# Antibody Recognition of a Bacillus DUF2325 Domain

The target is a DUF2325 domain-containing protein from Bacillus, and the sequence shown may be one domain of it. The binder is an antibody Fv, a paired VH and VL, with residues numbered sequentially along each chain.

Target sequence: MNIAIIGGINVKRNIKKIEAEYNCRLLIDDGLGCKKKRIYKKMVQESDVIVMRTSGISHLSMETVKDLAKSLNRPLVFTSNMGGFKSVLTLCQEKLAEERGN

Starting design, VH then VL: VH: QVQLVQSGAEVKKPGSSVKVSCKASGGTIKKLIIGWVRQAPGQGLEWVGSVTVSRGTTNYARKFQGRVTITADKSSNIAYMELTSLRFEDTAVYYCARTLQLQPFGVPGRIHYFMDVWGQGTTVTVSS VL: QSALTQPPSASGSPGQSVTISCTGTYNDVERFYSVSWYQQHAGKVPKLMIFEVNLPKSGVPDRFSGSKSGNTASLTVSGLQAEDEADYYCSSNEDSSTITVFGGGTKLTVL

This is the structural model for those sequences.
Amino acid sequence: MNIAIIGGINVKRNIKKIEAEYNCRLLIDDGLGCKKKRIYKKMVQESDVIVMRTSGISHLSMETVKDLAKSLNRPLVFTSNMGGFKSVLTLCQEKLAEERGN
Amino acid sequence: QVQLVQSGAEVKKPGSSVKVSCKASGGTIKKLIIGWVRQAPGQGLEWVGSVTVSRGTTNYARKFQGRVTITADKSSNIAYMELTSLRFEDTAVYYCARTLQLQPFGVPGRIHYFMDVWGQGTTVTVSS
Amino acid sequence: QSALTQPPSASGSPGQSVTISCTGTYNDVERFYSVSWYQQHAGKVPKLMIFEVNLPKSGVPDRFSGSKSGNTASLTVSGLQAEDEADYYCSSNEDSSTITVFGGGTKLTVL
């Protein structure tokens, strides 16, 4: 499963360790600045789920990613949690499980 | 937040039947999977079965096949478990639980089911 | 008709780490691919602690962790506290269905 995580200023460099422990691939961007539409499009295209960490993300980046996720029919999960990647992965799976229904 | 509230304790004779109810509040059961787990005195957890409410489909543990019927009433927001031909060994606490599903990381094509919200339990005693 | 084997008991002193094992009958990832862990205090309802092998349910203390290697899953409780004294059950699913199997349970005693 490929997971895009957008937003969060202090991303740790232990991405490979988290990917190995949780059998996933992380695509990460700090969610700041402008002119990132091409980067975000590639991230959304390559991902199975998009997580937006709403603290620290620019309004422009948030709207751009929302539009891309909707147009490409990708699940989009919001969180204000700025904890480590383990807690983000937990929230991601909890929200996806609750939203799927049956 | 969804909460599950179960019917009260029951005392039954061998050979009879019991029907335990599980009412959801704070949400609808229409999109839920409701699982049933029992625990005999001093024993471990034993899965009984489930209903996928939206489709009405059921799964039952092999041990209970033919004696258990699990149903749900979307309009009343209540799930039921009925166990027939009761034996002394059926004396247990019966729990209902919301069962969630997800696709596990790194195992494509697989579904993980787990129970995150539990009812308070219903004690069923089978006694002469 | 999978079975999950747990030790009947485990113990440790406050501040130590204790690991509880859960061994399946299948030894390939496709058959024993995921596990959840439940805690049950005496007279209480079960509580989900860990799902998908190693994801702690929100609100569960960080001292609870899960892992899996081959057909054996493990729950590790580090920094053991008195309130961790409880029964612990692992569970898994058959063939990507809601059919669920529980381990026999492990009584964790804090000395």

The site combines two helical stretches of the target, E21 to Y22 and K86 to R100, with loop residues M1, N23, G101 and N102. It mixes acidic side chains (E21, E94, E98) with greasy or aromatic ones (Y22, L89, A97). Binding effects here are predictions, obtained by scoring interfaces that a model generated; neither structures nor outcomes are measured.

In each problem, replacements are made in the parent sequence, the best design so far. At first, that is the starting design.

## 1. VH T52P/R98A/F105Y with VL F51Y

What happens when CDR-H2 takes T52P, CDR-H3 takes R98A and F105Y, and the VL framework takes F51Y?

Predicted affinity falls sharply, so the parent sequence stays. In the parent, VH R98 forms a salt bridge with target E98, F105 packs against a broad patch including M1, Y22 and L89, and VL F51 lies on T90, Q93 and E94. T52 makes only slight contact with N102. The variant has no reliable modelled placement. Losing the positive charge at R98 is a plausible contributor, but the four replacements cannot be separated.

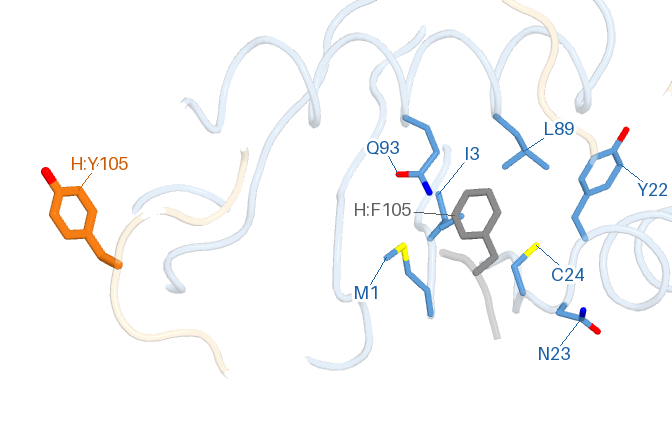
VH F105Y laid onto the earlier design's pose, with the old side chain gray, the new one orange, and target residues M1, I3, Y22, N23, C24, L89 and Q93 blue. In every panel, a dashed line is a polar contact in that particular model; the text follows the consensus of the predictions, so the two can differ.

## 2. VL V53L

What does one extra carbon do at VL position 53, in CDR-L2?

This design is predicted to bind better, and V53L is carried into the new parent sequence. Neither V53 nor L53 has a steady contact with the target, so direct contact does not explain the gain. The changes lie elsewhere: the backbones of VH G106 and VL N54 gain hydrogen bonds to target N23 and Y22 respectively, while VH F105 loses its packing on Y22. A small shift of the loop may be responsible.

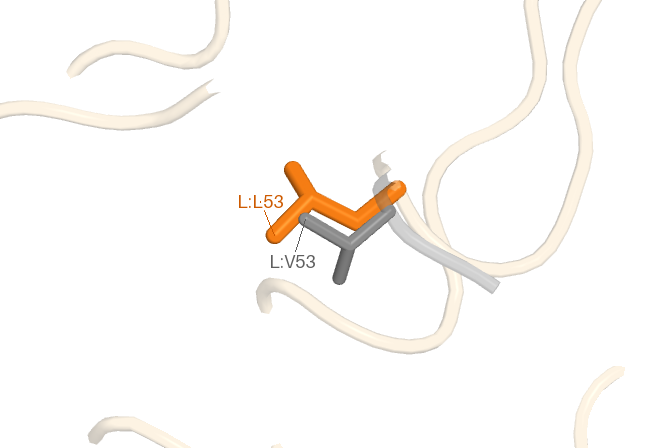
VL V53L, with no target residue close enough to be drawn.

## 3. VH R98L/F105I with VL S58T

Can CDR-H3 accept the aliphatic replacements R98L and F105I while CDR-L2 takes S58T?

The combination is computed to be strongly unfavorable, and the parent is kept. It puts at risk the salt bridge from VH R98 to target E98, the packing of F105 on M1, I3, L89 and Q93, and the hydrogen bonds of VL S58 to E94. No dependable arrangement replaces them. Leucine cannot pair with an acid as arginine does, which may matter here, though the share of each replacement is unknown.

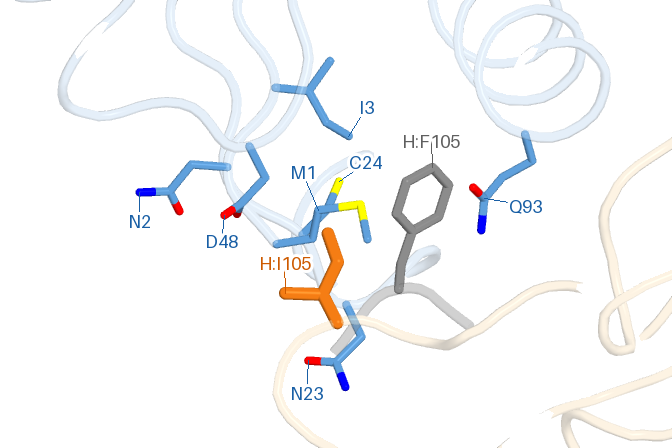
VH F105I laid onto the earlier design's pose, with target residues M1, N2, I3, N23, C24, D48 and Q93.

## 4. VL S58A

What if VL S58, in CDR-L2, loses only its hydroxyl group?

This one replacement is expected to reduce affinity greatly, and S58 remains. In the parent, both the backbone and the side chain of S58 hydrogen-bond to target E94. Alanine has no hydroxyl to offer, so the side-chain bond cannot form, and the modelled interface is no longer dependable. Because nothing else changes, the loss belongs to this position; the missing polar group is the likely reason.

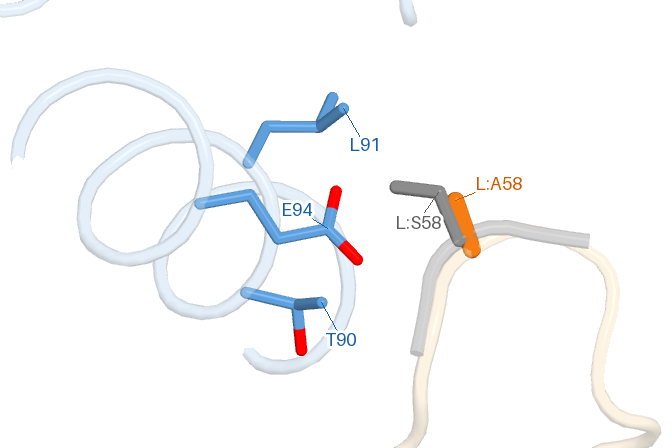
VL S58A, with target residues T90, L91 and E94.

## 5. VH K31H/T52F with VL L55Y

How does the interface respond to K31H in CDR-H1, T52F in CDR-H2 and L55Y in CDR-L2?

The design is predicted to bind much worse, and the parent sequence is unchanged. The backbone of VH K31 hydrogen-bonds to target N102, and T52 packs on that same residue. On the other chain, VL L55 sits against Y22, L89 and Q93. None of these contacts can be placed with assurance in the variant. Two of the replacements introduce larger aromatic rings, and crowding is one possible cause.

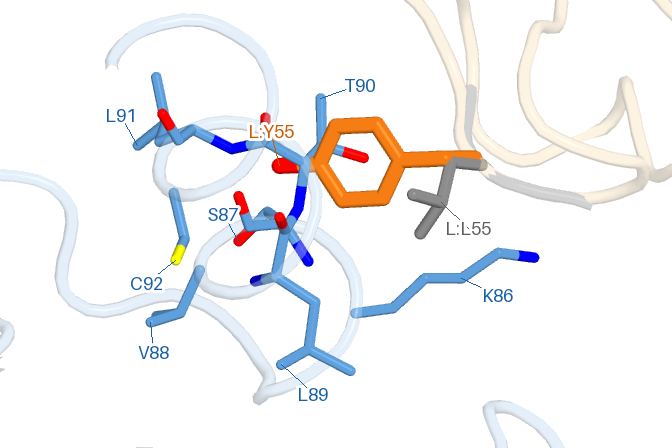
VL L55Y laid onto the earlier design's pose, with target residues K86, S87, V88, L89, T90, L91 and C92.

## 6. VH I33M with VL L55R/K57S

Does the site tolerate I33M in CDR-H1 together with L55R and K57S in CDR-L2?

Predicted affinity drops by a wide margin, leaving the parent in place. VH I33 packs on target N102, VL L55 on Y22, L89 and Q93, and VL K57 pairs its positive charge with E94. The replacements move a charge to position 55 and remove one from position 57, and the modelled complex loses its definition. The lost attraction to E94 may contribute, but no single replacement can be blamed.

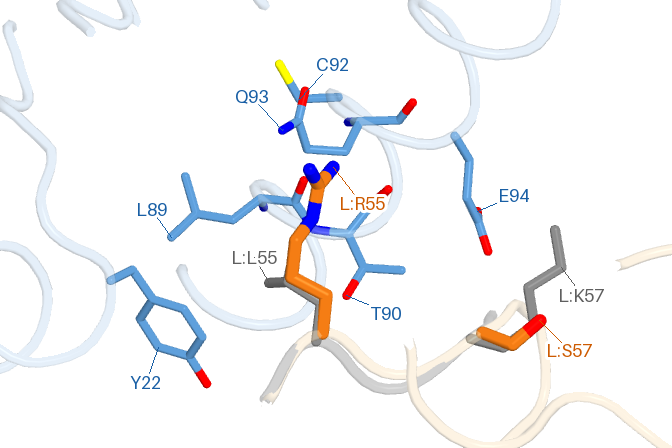
VL L55R and K57S laid onto the earlier design's pose, with target residues Y22, L89, T90, C92, Q93 and E94.

## 7. VL L55Q/P56H/K57R/S58I

What if four neighboring CDR-L2 residues change at once, as L55Q, P56H, K57R and S58I?

The result is computed to be highly unfavorable, so all four parent residues stay. Together they cover much of the target helix: L55 packs on Y22, L89 and Q93; P56 packs on K86 and hydrogen-bonds to T90 through its backbone; K57 and S58 both engage E94. K57R keeps the positive charge, yet the variant has no trustworthy placement. The swap of greasy for polar at 55, and the reverse at 58, may be poorly matched to their surroundings.

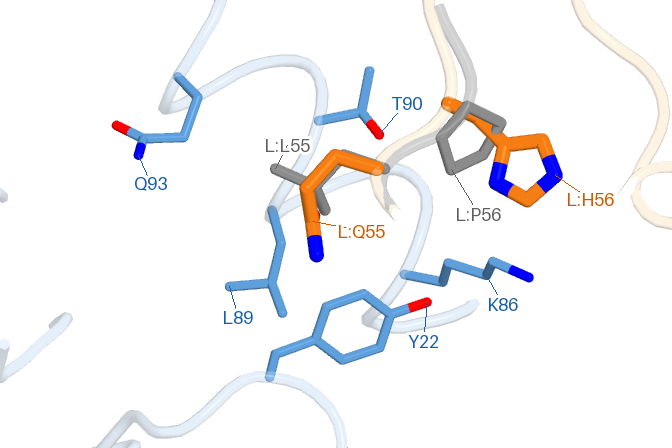
VL L55Q and P56H laid onto the earlier design's pose, with target residues Y22, K86, L89, T90 and Q93.

## 8. VH K31Y

Can an aromatic residue stand in for VH K31, in CDR-H1?

Alone, K31Y is expected to reduce affinity strongly, and the lysine is retained. The listed contact of K31 is a backbone hydrogen bond to target N102, which a new side chain does not automatically abolish. The contacts therefore explain the size of the loss only in part. Tyrosine is bulky and uncharged, and one or both traits may disturb the loop enough to spoil the modelled interface.

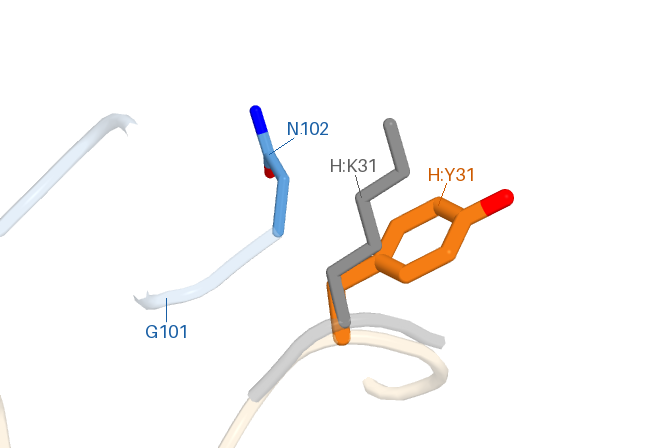
VH K31Y, with target residues G101 and N102.

## 9. VH K31R/G106R with VL E30G

What follows from K31R in CDR-H1, G106R in CDR-H3 and E30G in CDR-L1?

This design is predicted to bind better, and all three replacements join V53L in the parent sequence. R31 now packs on target N102 in place of the lysine's backbone bond. R106 packs on E21 and Y22, where G106 had a backbone hydrogen bond to N23. Position 30 has no steady contact either way. There are costs too, including the packing of VH L102 on A97. A long, positive side chain near acidic E21 may help, but the gain belongs to the set.

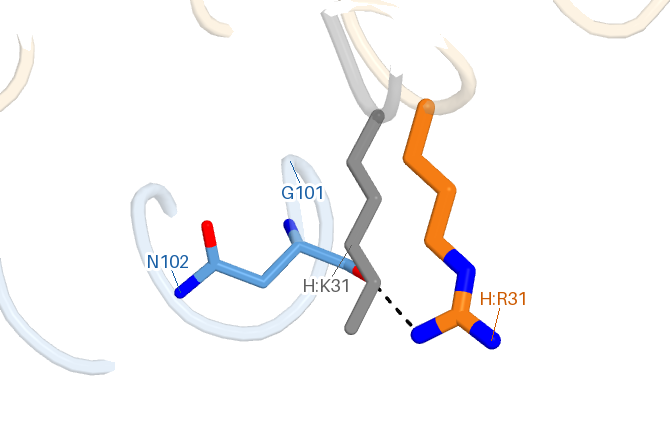
VH K31R, with target residues G101 and N102.

## 10. VL L55G

How much rests on the side chain of VL L55, in CDR-L2?

A great deal, by this computation: the replacement is strongly unfavorable, and leucine stays. L55 packs on target Y22 in the parent. Glycine has no side chain to fill that space, and the variant yields no dependable interface. As the only change, it ties the loss to this position. Missing greasy surface is the simplest explanation, although added backbone flexibility could also play a part.

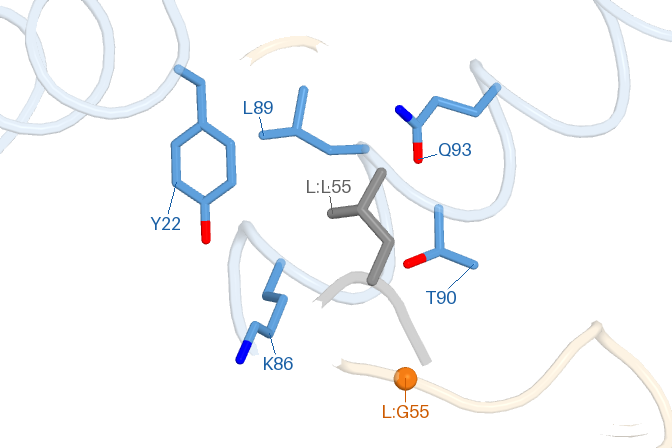
VL L55G, with target residues Y22, K86, L89, T90 and Q93.

## 11. VH L32F/L100I/P104Q with VL S58G

What is the effect of L32F in CDR-H1, L100I and P104Q in CDR-H3, and S58G in CDR-L2?

Predicted affinity falls steeply, and none of the four is adopted. VH L32 and P104 only graze the target, at G101 and Q93, whereas L100 packs on A97. VL S58 holds E94 with hydrogen bonds from its backbone and side chain. Glycine removes the hydroxyl, as alanine did earlier, so this is a reasonable suspect; the other three replacements may still add to the loss.

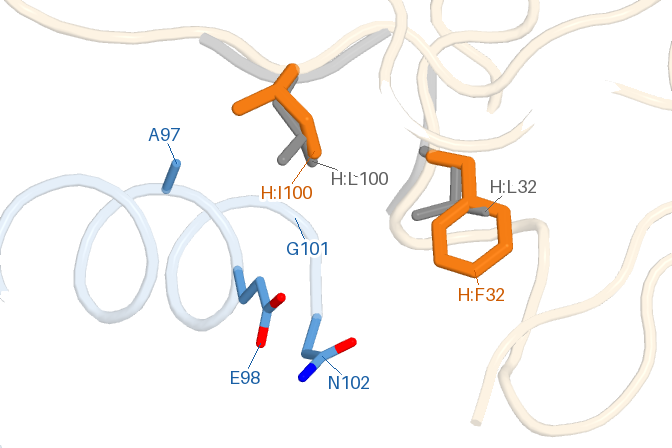
VH L100I and L32F laid onto the earlier design's pose, with target residues A97, E98, G101 and N102.

## 12. VH F114W with VL F51L/E52D/L55V

Can CDR-H3 take F114W while the light chain takes F51L in its framework and E52D and L55V in CDR-L2?

The set is predicted to bind far worse, and the parent remains. VH F114 has no steady target contact, but the light-chain residues do: F51 packs on T90, Q93 and E94, E52 hydrogen-bonds to Q93, and L55 packs on Y22. All three receive smaller side chains. Reduced reach may weaken this side of the interface, which is no longer reliably modelled, but the effects remain entangled.

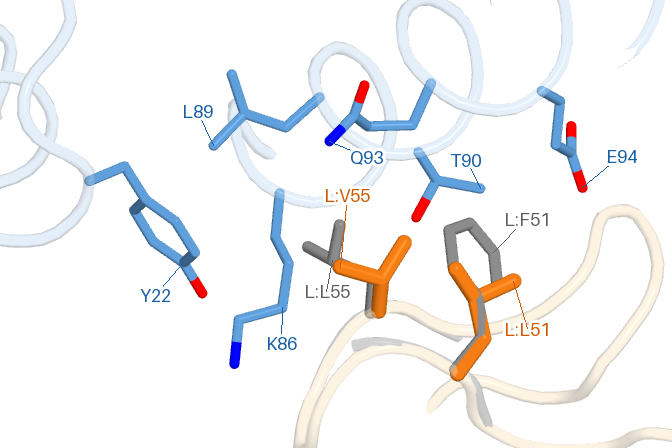
VL L55V and F51L laid onto the earlier design's pose, with target residues Y22, K86, L89, T90, Q93 and E94.

## 13. VH R106Y with VL N54M/K57R/S97N

What changes with R106Y in CDR-H3, N54M and K57R in CDR-L2, and S97N in CDR-L3?

The design is computed to be much less favorable, so the parent is kept. Here the variant's contacts can be followed. VH Y106 still packs on target Y22 but loses E21. VL M54 packs on K86 and gives up the hydrogen bond to Y22. R57 preserves both the packing and the salt bridge with E94, while position 97 touches nothing steadily. Loss of polar and charged partners near E21 and Y22 may outweigh the new packing.

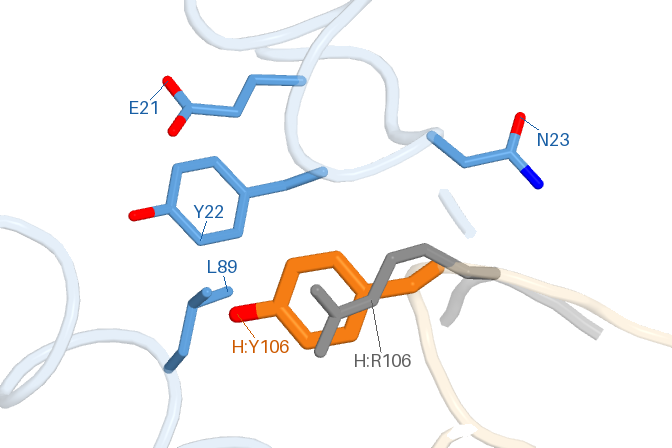
VH R106Y, with target residues E21, Y22, N23 and L89.

## 14. VH R31S/L100N with VL K57Y

What if R31S in CDR-H1, L100N in CDR-H3 and K57Y in CDR-L2 are combined?

Affinity is expected to suffer a large reduction, and the parent sequence stands. In it, VH R31 packs on target N102, L100 packs on A97, and VL K57 forms a salt bridge with E94. The variant offers no firm arrangement in exchange. Two positive charges disappear, one of them from a salt bridge, which probably hurts; the part played by L100N is unresolved.

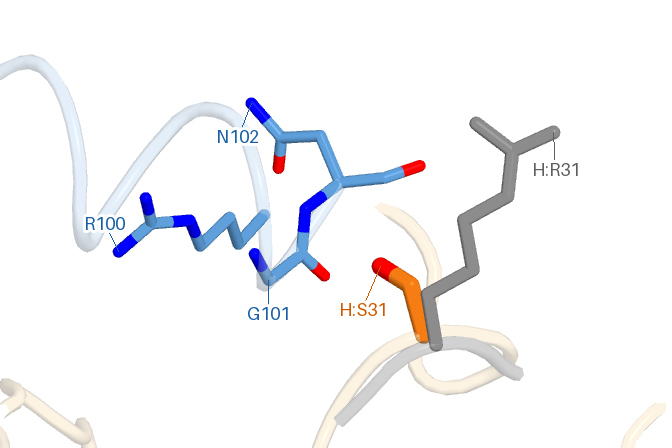
VH R31S laid onto the earlier design's pose, with target residues R100, G101 and N102.

## 15. VH I29L/R31K/R106P

Can CDR-H1 take I29L and R31K while CDR-H3 takes R106P?

The answer is again a steep fall in predicted affinity, with nothing carried forward. VH I29 has no steady target contact, R31 packs on N102, and R106 packs on E21 and Y22. Lysine at position 31 belonged to an earlier parent, so it is not ruinous in every context. Proline, rigid and uncharged, cannot replace the long arginine at 106 and may be the larger problem, though this set does not prove it.

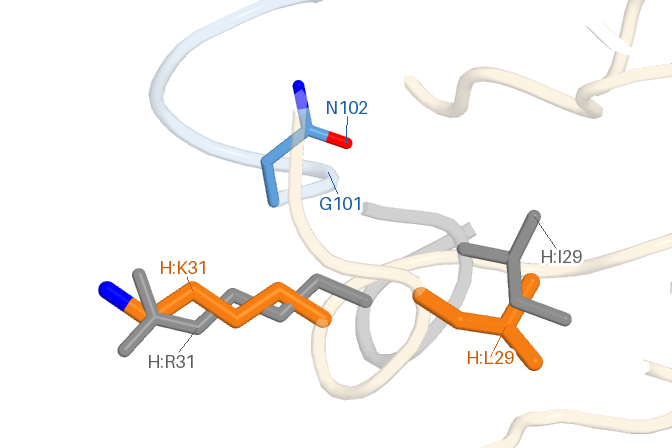
VH R31K and I29L, with target residues G101 and N102.

## 16. VH R106Y with VL F51S/E52D/S58G

How does R106Y in CDR-H3 fare beside F51S in the framework and E52D and S58G in CDR-L2?

It is predicted to bind far worse, and the parent sequence persists. The replacements affect VH R106 on target E21 and Y22, VL F51 on T90, Q93 and E94, E52 bonded to Q93, and S58 bonded to E94. No credible placement survives. Every light-chain replacement shortens a contacting side chain, so lost reach is a fair inference, without a ranking among the four.

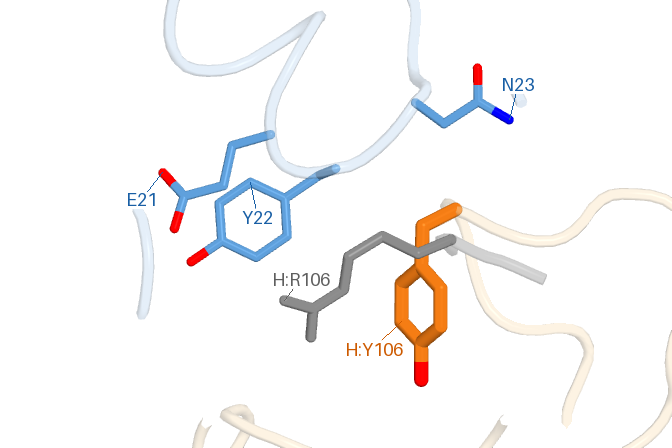
VH R106Y, with target residues E21, Y22 and N23.

## 17. VH L100R/Q101K/F105L/V107A

What happens when CDR-H3 takes L100R, Q101K, F105L and V107A together?

This combination is expected to enhance affinity, and all four replacements are carried forward. R100 keeps the packing on target A97 and adds a salt bridge with E98 and a side-chain hydrogen bond to the backbone of N102. L105 packs on M1 and L89, a smaller patch than F105 covered, but its backbone gains a hydrogen bond to N23. K101 makes only light contact, and A107 none that is steady. The new charge pairing at E98 is a likely contributor, not an isolated one.

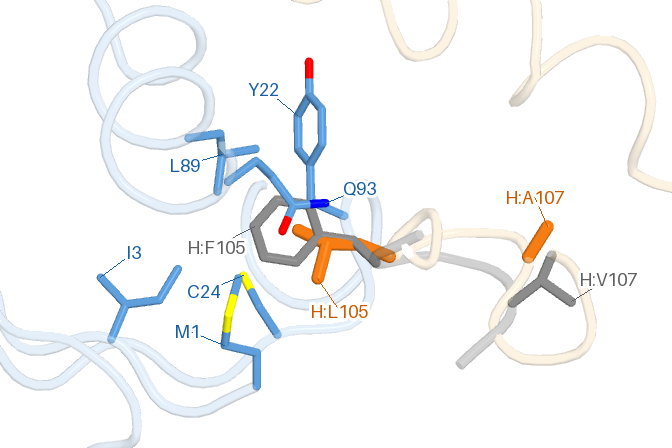
VH F105L and V107A, with target residues M1, I3, Y22, C24, L89 and Q93.

## The final design and what this target wants

The last design is the overall best, predicted to bind far better than the start, with moderate confidence in its modelled interface. It carries VH K31R/L100R/Q101K/F105L/G106R/V107A and VL E30G/V53L.

Final design, VH then VL: VH: QVQLVQSGAEVKKPGSSVKVSCKASGGTIKRLIIGWVRQAPGQGLEWVGSVTVSRGTTNYARKFQGRVTITADKSSNIAYMELTSLRFEDTAVYYCARTRKLQPLRAPGRIHYFMDVWGQGTTVTVSS VL: QSALTQPPSASGSPGQSVTISCTGTYNDVGRFYSVSWYQQHAGKVPKLMIFELNLPKSGVPDRFSGSKSGNTASLTVSGLQAEDEADYYCSSNEDSSTITVFGGGTKLTVL

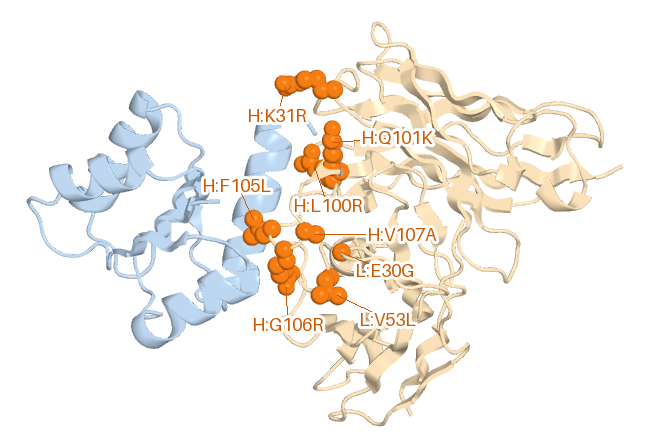
The whole final complex, with the target pale blue, the binder pale orange, and the side chains that differ from the start shown as orange spheres.

The predictions favor a binder whose CDR-L2 grips the target helix around K86 to E94. The firmest lessons come from single replacements. VL position 58 favors serine, whose hydroxyl reaches E94; alanine alone is predicted to cost a great deal. VL 55 favors leucine, a mid-sized greasy side chain beside Y22, K86 and L89; glycine alone is costly, and the polar, bulkier or smaller alternatives all appear in losing sets. VL V53L helps by itself, without a contact to explain it.

Nearby, VL K57 supplies a positive charge for E94, but arginine, which can keep that pairing, has not rescued the sets containing it. Keeping F51, E52, N54 and P56 is also favored, though each was tested only in company.

On VH, the predictions favor long, positive side chains facing the acidic patches: arginine at 100 for E98, and at 106 beside E21 and Y22. At 31, arginine or lysine has served, while tyrosine alone is predicted to be harmful. Position 105 wants greasy bulk near M1 and L89; phenylalanine and leucine both occur in successful parents, whereas tyrosine and isoleucine were seen only in losing groups. What to avoid, then, is trimming the CDR-L2 contacts, removing positive charge near the target's acids, or changing several contact residues together and expecting to learn which one mattered.